The target is an XRE family transcriptional regulator from Alphaproteobacteria.

Target sequence: MASAAFLSEVTGEKGVSPDRLSAALHITKSELALAAGLSRDAVSKAARSQSVVTQARLREVSEIINRVIPWAGSELAAYAWYRSQPLPSFGDATAEELVRQGLGEKVRAYLGRIAAGGFA

Starting minibinder sequence: LKKFLKVFNEVLKEEKKENPEDARKLKKAMKIAVEIMSRYYDMGIITEEEREEILFRGMGLSLFIWKFAERERRQ

In silico complex, binder last:
């Protein structure tokens, strides 16, 4: 239930595992690829999923979801948030849309501001 | 799910009076969330009580995010 448990579950010896991440969220690898802005091959082939670019994207997705878990109540709820919540500070883009654009670091900074603003 | 939808429709009604575009965005977001959580419910991964709890908590988080954005704009 702790937020670190999710990251530990989805991270293997070679970085974030698409198999573990998709299993943890109960989604397909095609759905994971879409959520991360990656090709299906990038998430399904081990050599491709270990590339620097793919790992950066998978880490962004998993870290954003992990940060939201305490607010949403679970990783499944956080995934729904990731896909559905418009963020007015970013022209109503969702976290998914921002990650797909390569702007995941801005989402993480934003979540830090929310945490400082006292959401409970 | 009926309990959540009843409360959510009242929230939308109030938002529509204040800001119809925000009401549309909230409706779209909650529709997506309901679809995802209903899939998990149909798969047997969560109970009906868990689905409602998640959706209620998600609605609260969504409303907070909009109020937070208003405060940022005023600063």
């Amino acid at each position: 239930m702790a937020s670190a448990a999710f990251l530990s579950e989805v991270t293997g010896e070679k970085g974030v595992s698409p198999d573990r991440l998709s299993a943890a969220l109960h989604i397909t690898k095609s759905e994971l690829a879409l959520a991360a802005g990656l090709s299906r091959d990038a998430v399904s082939k081990a050599a491709r999923s270990q590339s620097v670019v793919t790992q950066a994207r998978l880490r962004e997705v998993s870290e954003i979801i992990n940060r939201v878990i305490p607010w949403a109540g679970s990783e499944l709820a956080a995934y729904a948030w990731y896909r559905s919540q418009p963020l007015p500070s970013f022209g109503d883009a969702t976290a998914e849309e921002l990650v797909r654009q390569g702007l995941g670091e801005k989402v993480r900074a934003y979540l830090g501001r929310i945490a400082a603003g006292g959401f409970a | 799910l009926k309990k959540f939808l009843k409360v959510f429709n009242e929230v939308l009604k109030e938002e529509k009076k204040e800001n119809p575009e925000d009401a549309r965005k909230l409706k779209k977001a909650m529709k997506i969330a309901v679809e995802i959580m209903s899939r998990y419910y149909d798969m047997g991964i969560i109970t009906e009580e868990e689905r409602e709890e998640i959706l209620f908590r998600g609605m609260g988080l969504s409303l907070f995010i909009w109020k937070f954005a208003e405060r940022e704009r005023r600063q």

All structures and binding effects described here are computed predictions, not measurements.

## Mutant 1: A33L/M43T/R57I

Put simply, A33L/M43T/R57I is predicted to make the binder stick far less tightly than the starting design. The mutant cannot be placed reliably on the target, so only the old contacts offer clues. Binder A33 and M43 only graze the target, whereas R57 hydrogen-bonds to the backbone of target P70 and W71 and rests against A72 and G73. Isoleucine cannot form those side-chain bonds, making R57I a likely contributor.

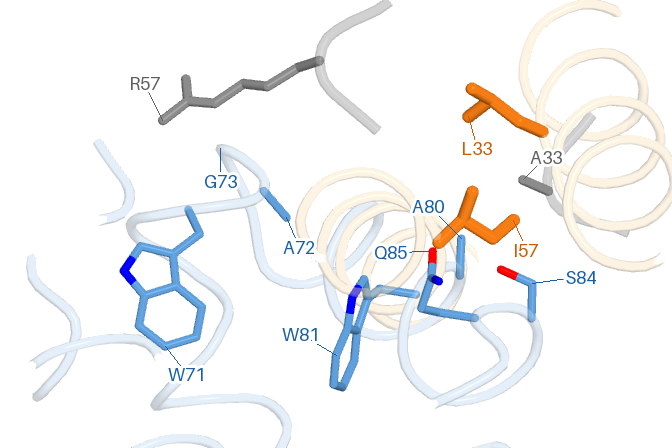
R57I and A33L are overlaid on the earlier design's pose near target W71, A72 and S84, with old side chains gray, new ones orange and target residues blue. Only one of the repeated predictions is pictured each time, with dashes for its possible hydrogen bonds; some don't hold up in repeat predictions, and the text doesn't count them.

## Mutant 2: I45H/R57S/E72L

The predicted effect of I45H/R57S/E72L on binding is strongly negative. No dependable bound arrangement emerges. In the starting binder, loop residue I45 leans on target H26, while E72 in helix 3 hydrogen-bonds to target S89 and forms a salt bridge with target R113. Leucine supplies neither polar interaction, and serine is probably too short to stand in for binder R57.

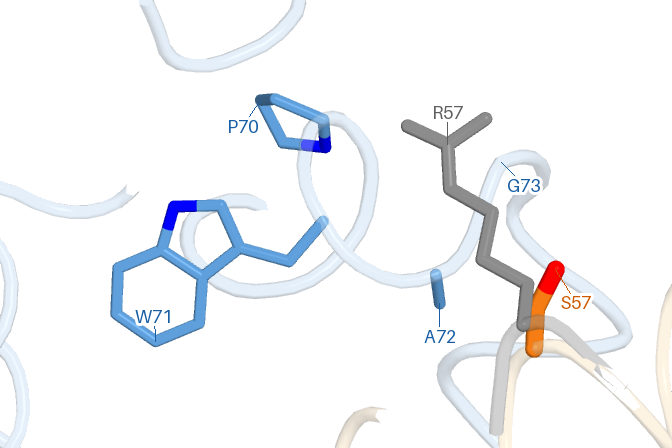
R57S is shown beside target P70, W71, A72 and G73.

## Mutant 3: Y40I/R71Q/E72Q

It would seem that Y40I/R71Q/E72Q leaves predicted affinity much lower. The mutant's position on the target is uncertain. Binder Y40, in helix 2, normally nestles against target L25, H26 and L76 and hydrogen-bonds to the L25 backbone; isoleucine has neither its ring nor its hydroxyl. E72Q also removes the charge that pairs with target R113, while binder R71 has little contact to lose.

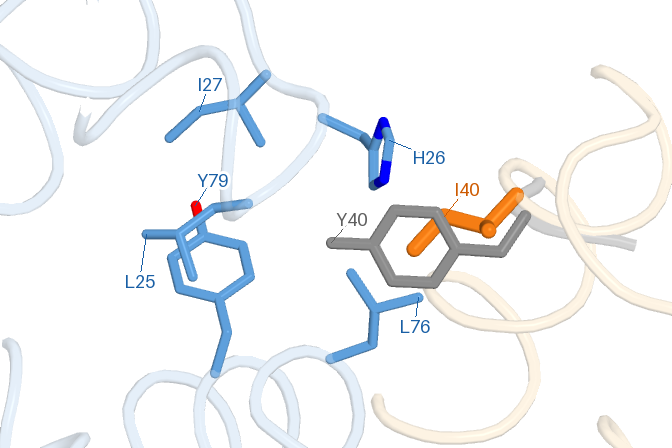
Y40I is shown with target L25, H26 and L76.

## Mutant 4: I36M/M37F/I54G

The binder receives I36M/M37F/I54G, and the computed outcome is a decline in binding. In helix 2, M36 keeps isoleucine's contacts with target Y79, A80 and R83, while position 37 shifts from target L76 to A77 and A80. In helix 3, G54 gives up the contact with target A77. Glycine removes nonpolar surface and tends to loosen helices, a plausible cost that these combined replacements do not isolate.

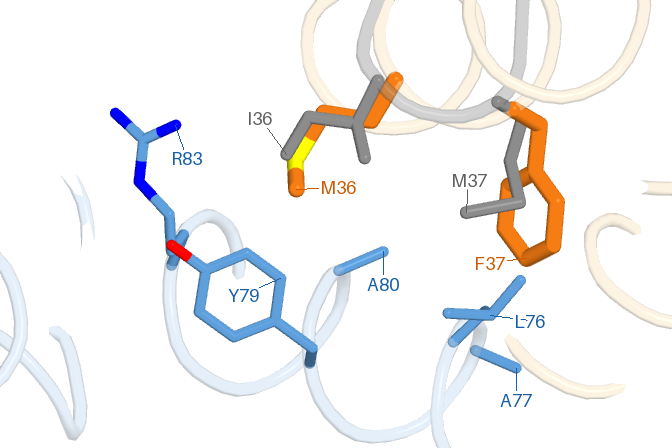
I36M and M37F are shown against target L76, A77, Y79, A80 and R83.

## Mutant 5: Y40M/I45Q/E72Y

Engagement of the target by the Y40M/I45Q/E72Y mutant is expected to wane sharply. Its contacts cannot be assigned with confidence. Methionine is hydrophobic but cannot reproduce the hydrogen bond from binder Y40 to target L25, and tyrosine at binder position 72 cannot keep the salt bridge to target R113. The same two positions change in mutant 3, so their separate contributions remain unclear.

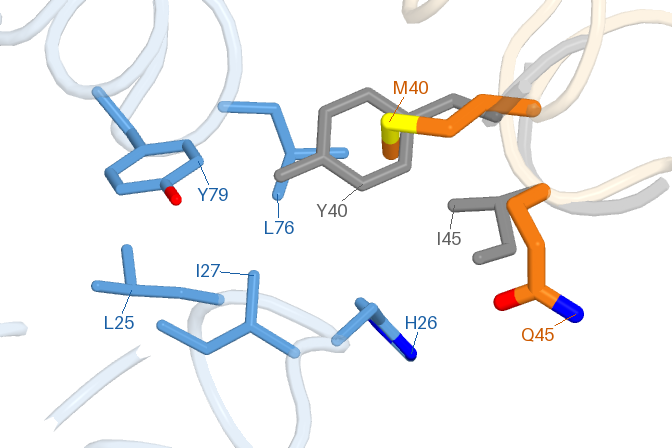
Y40M and I45Q are overlaid on the earlier design's pose near target L25, H26 and L76.

## Mutant 6: I45R/F68D

Put simply, I45R/F68D is predicted to leave the binder sticking about as before. Binder R45 still lies against target H26. D68, however, merely brushes target I114, where the phenylalanine covers Y110, R113 and I114, and binder L61 loses target W71. New contacts from binder M37 to target A80 and binder F64 to target I114 may compensate, but the contacts do not fully explain this tolerance. The starting design remains the best design so far.

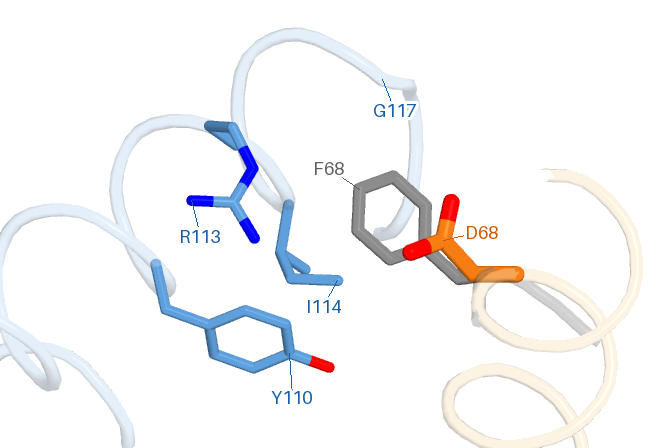
F68D is shown beside target Y110, R113 and I114.

## Mutant 7: Y40I/I65N

The effect of Y40I/I65N on modelled binding is severely negative. No convincing complex is found. Along with the tyrosine, the binder loses I65, which sits in helix 3 against target W81, Q85 and L87. A polar asparagine probably suits that largely nonpolar patch poorly, although Y40I could account for the drop by itself.

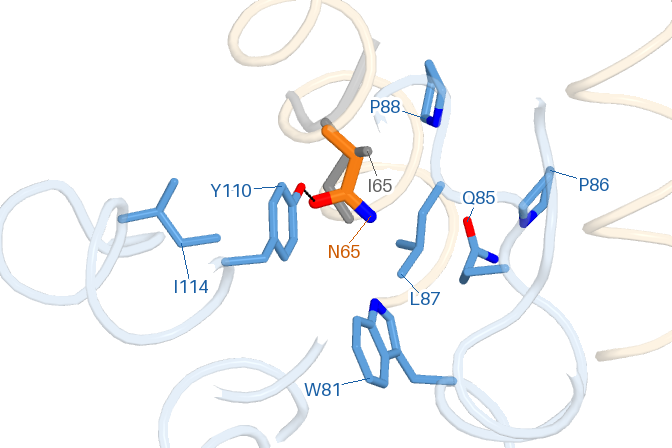
I65N is shown among target W81, Q85, L87 and P88.

## Mutant 8: I45T/L61A/E72R

It would seem that I45T/L61A/E72R leaves computed affinity far lower. Binder T45 retains target H26, but the two helix 3 replacements make no lasting contact. Alanine appears too small to reach target W71, W81 and F119, the aromatic group around binder L61. E72R puts a positive charge where a negative one pairs with target R113. Binder F68 also loses target Y110 and R113, suggesting a wider loosening of this helix's hold.

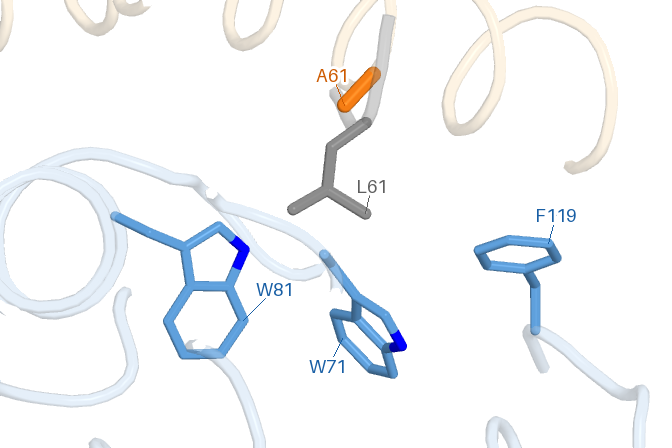
L61A is shown with target W71, W81 and F119.

## Mutant 9: Y40R/S62E

The binder is changed by Y40R/S62E, and the predicted outcome is a steep decline in binding. The bound geometry is unresolved. Arginine can donate hydrogen bonds, but is probably a poor substitute for tyrosine's ring against target L25, H26 and L76. S62E adds length and charge where a small serine hydrogen-bonds to target Q85, so either replacement could be responsible.

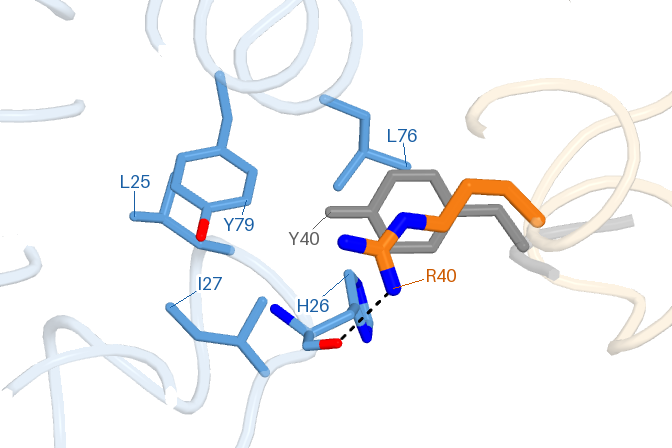
Y40R is shown near target L25, H26 and L76.

## Mutant 10: I36M/R57M/F68V

With I36M/R57M/F68V, modelled engagement of the target weakens. Binder M36 keeps the same partners, while V68 has no stable contact. Binder M57 still meets target A72 but loses the hydrogen bonds to the P70 and W71 backbone. Since mutant 6 tolerates losing the F68 ring, those missing bonds are the more persuasive explanation.

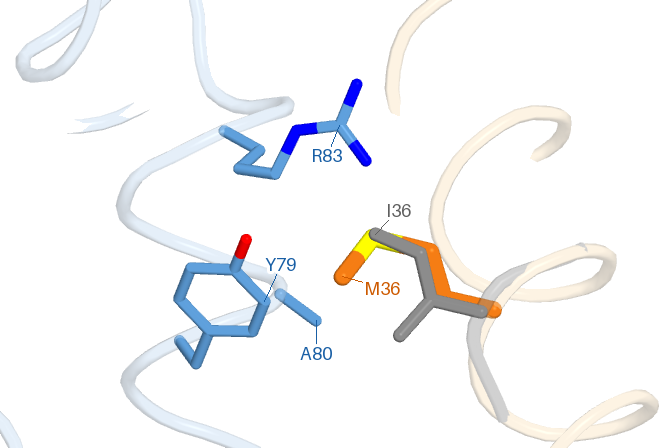
I36M is shown against target Y79, A80 and R83.

## Mutant 11: E15L/M37I

Put simply, E15L/M37I is predicted to make the binder stick more tightly. Binder position 15, in helix 1, has no persistent target contact before or after. Position 37 trades target L76 for A80, where a compact, branched side chain may fit well over the small alanine. E15L could instead help through the binder's own fold, so neither earns sole credit. Both are carried forward in the best design so far.

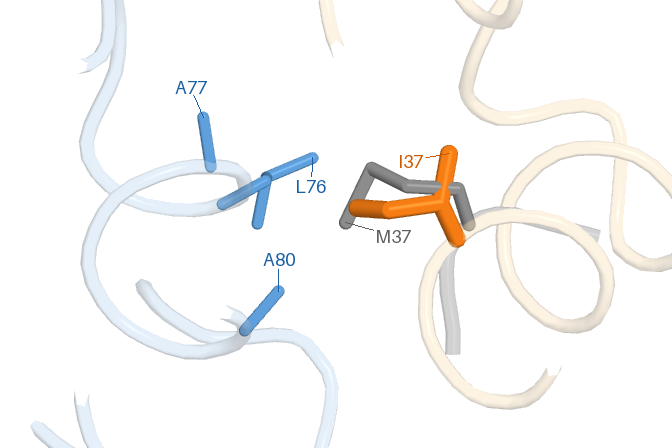
M37I is shown beside target L76, A77 and A80.

## Mutant 12: A33R/L61R/A69L

The computed effect of adding A33R/L61R/A69L is strongly negative for binding. Binder R33 gains hydrogen bonds to target S84 and Q85, and binder L69 adds target Y110 to its P88 contact. Binder R61 bonds to the backbone of target W71 but loses W81 and F119, while binder I65 and F68 also shed contacts. The new hydrogen bonds probably cannot repay the cost of putting a charge into leucine's hydrophobic site.

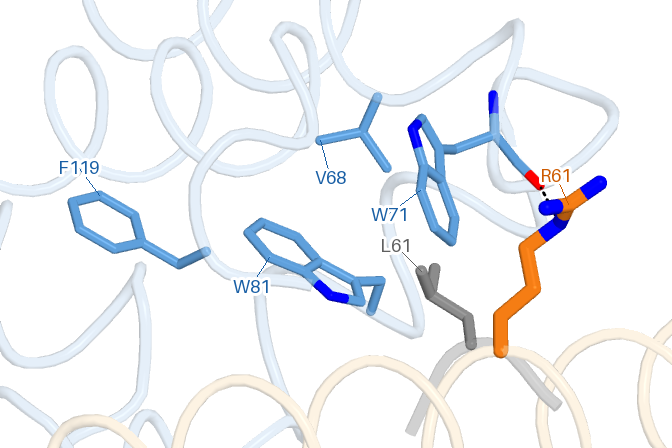
L61R is shown among target V68, W71, W81 and F119.

## Mutant 13: I32E/R57F

It would seem that I32E/R57F leaves expected affinity much lower. Binder E32 still contacts target S84, though it brings a charge to the interface. Binder F57 only skims target W71 and A72, without arginine's backbone hydrogen bonds, and binder Y40 loses its packing against target L25. As with the other replacements of R57, the target backbone appears to miss a long hydrogen-bond donor.

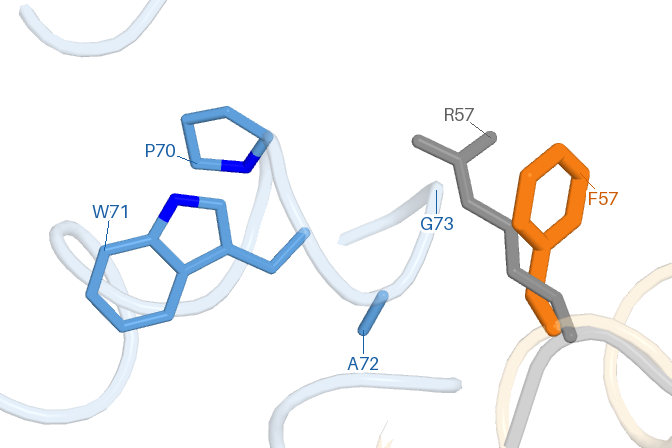
R57F is shown beside target P70, W71, A72 and G73.

## Mutant 14: T47S/F64H

The binder receives T47S/F64H, and the predicted outcome is essentially no change in binding. Loop position 47 makes no sustained contact as either residue. In helix 3, histidine lies against target F119 as phenylalanine does, suggesting that a more polar ring can serve here. Neither replacement is kept.

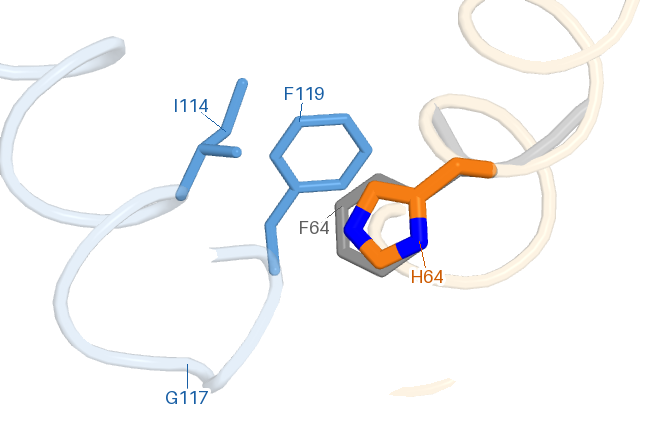
F64H is shown with target I114, G117 and F119.

## Mutant 15: I36W/I54S/L61V

Engagement of the target by the I36W/I54S/L61V mutant is predicted to wane. Binder W36 keeps target Y79 and R83 and reaches I27, but loses A80. Binder S54 retains only glancing contact around target A77, while binder V61 keeps leucine's aromatic partners. A poorer fit over the target's small A77 and A80 is a reasonable inference, though the shorter valine may contribute.

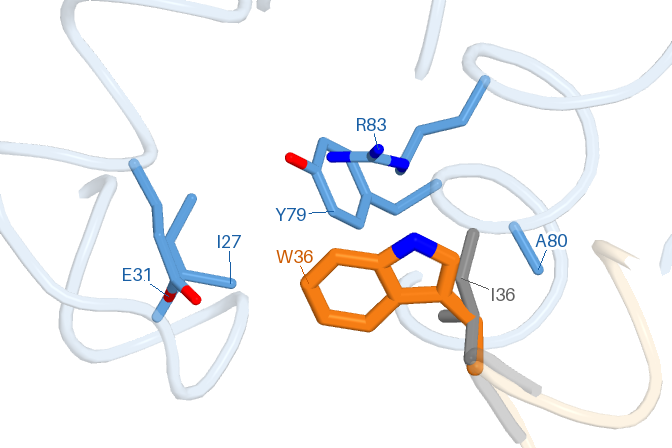
I36W is shown near target I27, Y79, A80 and R83.

## Mutant 16: R39M/Y40F/F64I

Put simply, R39M/Y40F/F64I is expected to make the binder stick far less tightly. No trustworthy placement is obtained. Y40F keeps the ring but removes the hydroxyl, which points to the hydrogen bond with target L25 as important. That reading is tentative, because R39M also removes a salt bridge to target E31 and F64I removes the ring beside target F119.

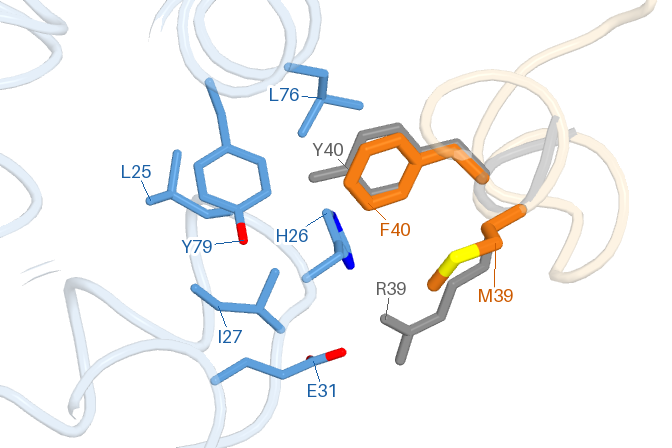
Y40F and R39M are overlaid on the earlier design's pose near target L25, H26 and E31.

## Mutant 17: K25R/R39A/W66L

The predicted effect of K25R/R39A/W66L on binding is strongly positive. In helix 2, binder R25 preserves lysine's salt bridge to target D92 and also lies against target P86 and P88, while neighbouring binder R24 gains its own bridge to D92. Binder L66 keeps tryptophan's contact with target P88 using less bulk. Elsewhere, binder A29 shifts from target P86 to Q85, binder L61 adds target A72, and binder I65 loses target W81.

A better fit along the target's P86 to D92 loop, helped by arginine's broad, flat tip, may explain the gain, although no replacement is tested alone. Binder A39 forfeits the bridge to target E31, so that interaction looks dispensable here. All three replacements join the best design so far.

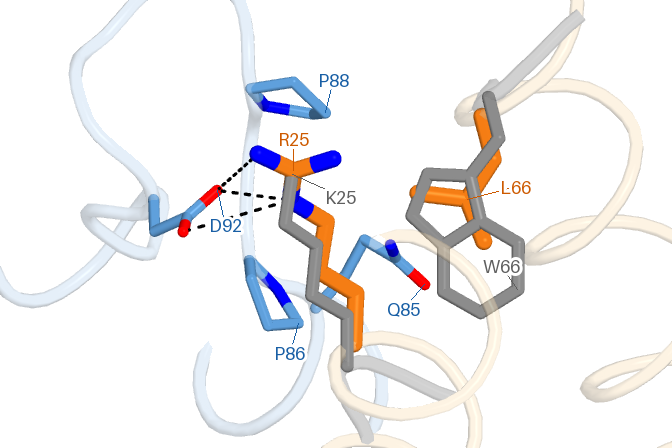
K25R and W66L are shown with target Q85, P86, P88 and D92.

## Mutant 18: A29N/S62I

It would seem that A29N/S62I leaves modelled affinity far lower. Binder N29 trades target Q85 for S84 and P86, hydrogen-bonding to S84. Binder I62 touches target Q85 but loses serine's hydrogen bond. Binder R25 and L66 also lose target P86 and P88, respectively, so the larger side chains may disturb the fit along this loop. Neither is kept.

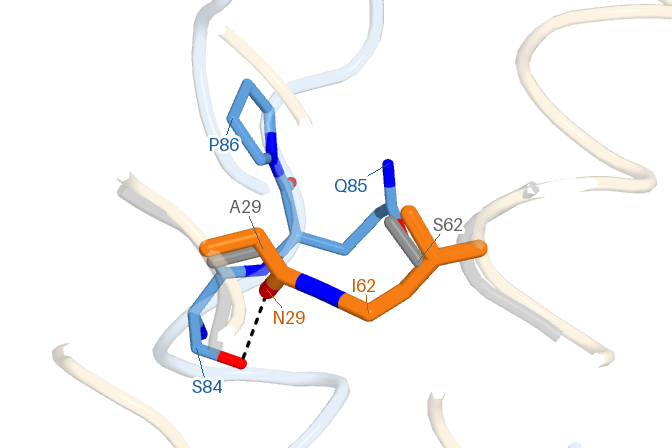
A29N and S62I are shown beside target S84, Q85 and P86.

## The best design and what the target favors

The best design overall is mutant 17, which carries E15L/K25R/M37I/R39A/W66L and is predicted to bind far better than the start.

Final sequence: LKKFLKVFNEVLKELKKENPEDARRLKKAMKIAVEIISAYYDMGIITEEEREEILFRGMGLSLFILKFAERERRQ

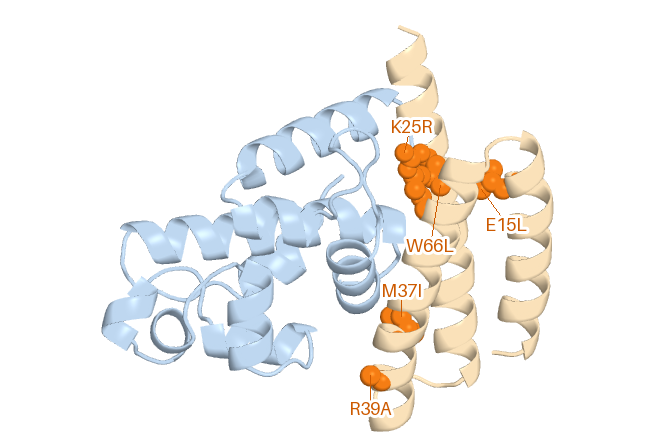
The whole final complex is shown with the target pale blue, the binder pale orange and side chains that differ from the start as orange spheres.

The predictions favor an interface carried by binder helices 2 and 3, though every mutant combines replacements and each preference is therefore an inference. The most consistent evidence supports three polar anchors: tyrosine at binder position 40 for the backbone of target L25, arginine at 57 for the backbone of target P70 and W71, and glutamate at 72 for target S89 and R113. Every mutant that replaces one of them is predicted to bind less well.

Between these anchors, the predictions favor aliphatic side chains of moderate size: leucine at binder position 61 against target W71, W81 and F119, isoleucines at 36, 37 and 54 over the target's A77 to R83 stretch, and isoleucine at 65 beside target Q85 and I114. Along the target's Q85 to D92 loop, they favor binder arginines at 24 and 25, leucine at 66, and small residues at 29 and 62, with S62 supplying a hydrogen bond. Binder positions 39, 45, 47, 64 and 68 each accept a replacement in at least one combination.

The predictions argue against removing the anchors' polar groups, shrinking or charging binder L61, trimming I54, and adding bulk at binder positions 29, 33 or 62. Extra hydrogen bonds do not appear to make up for disturbed packing.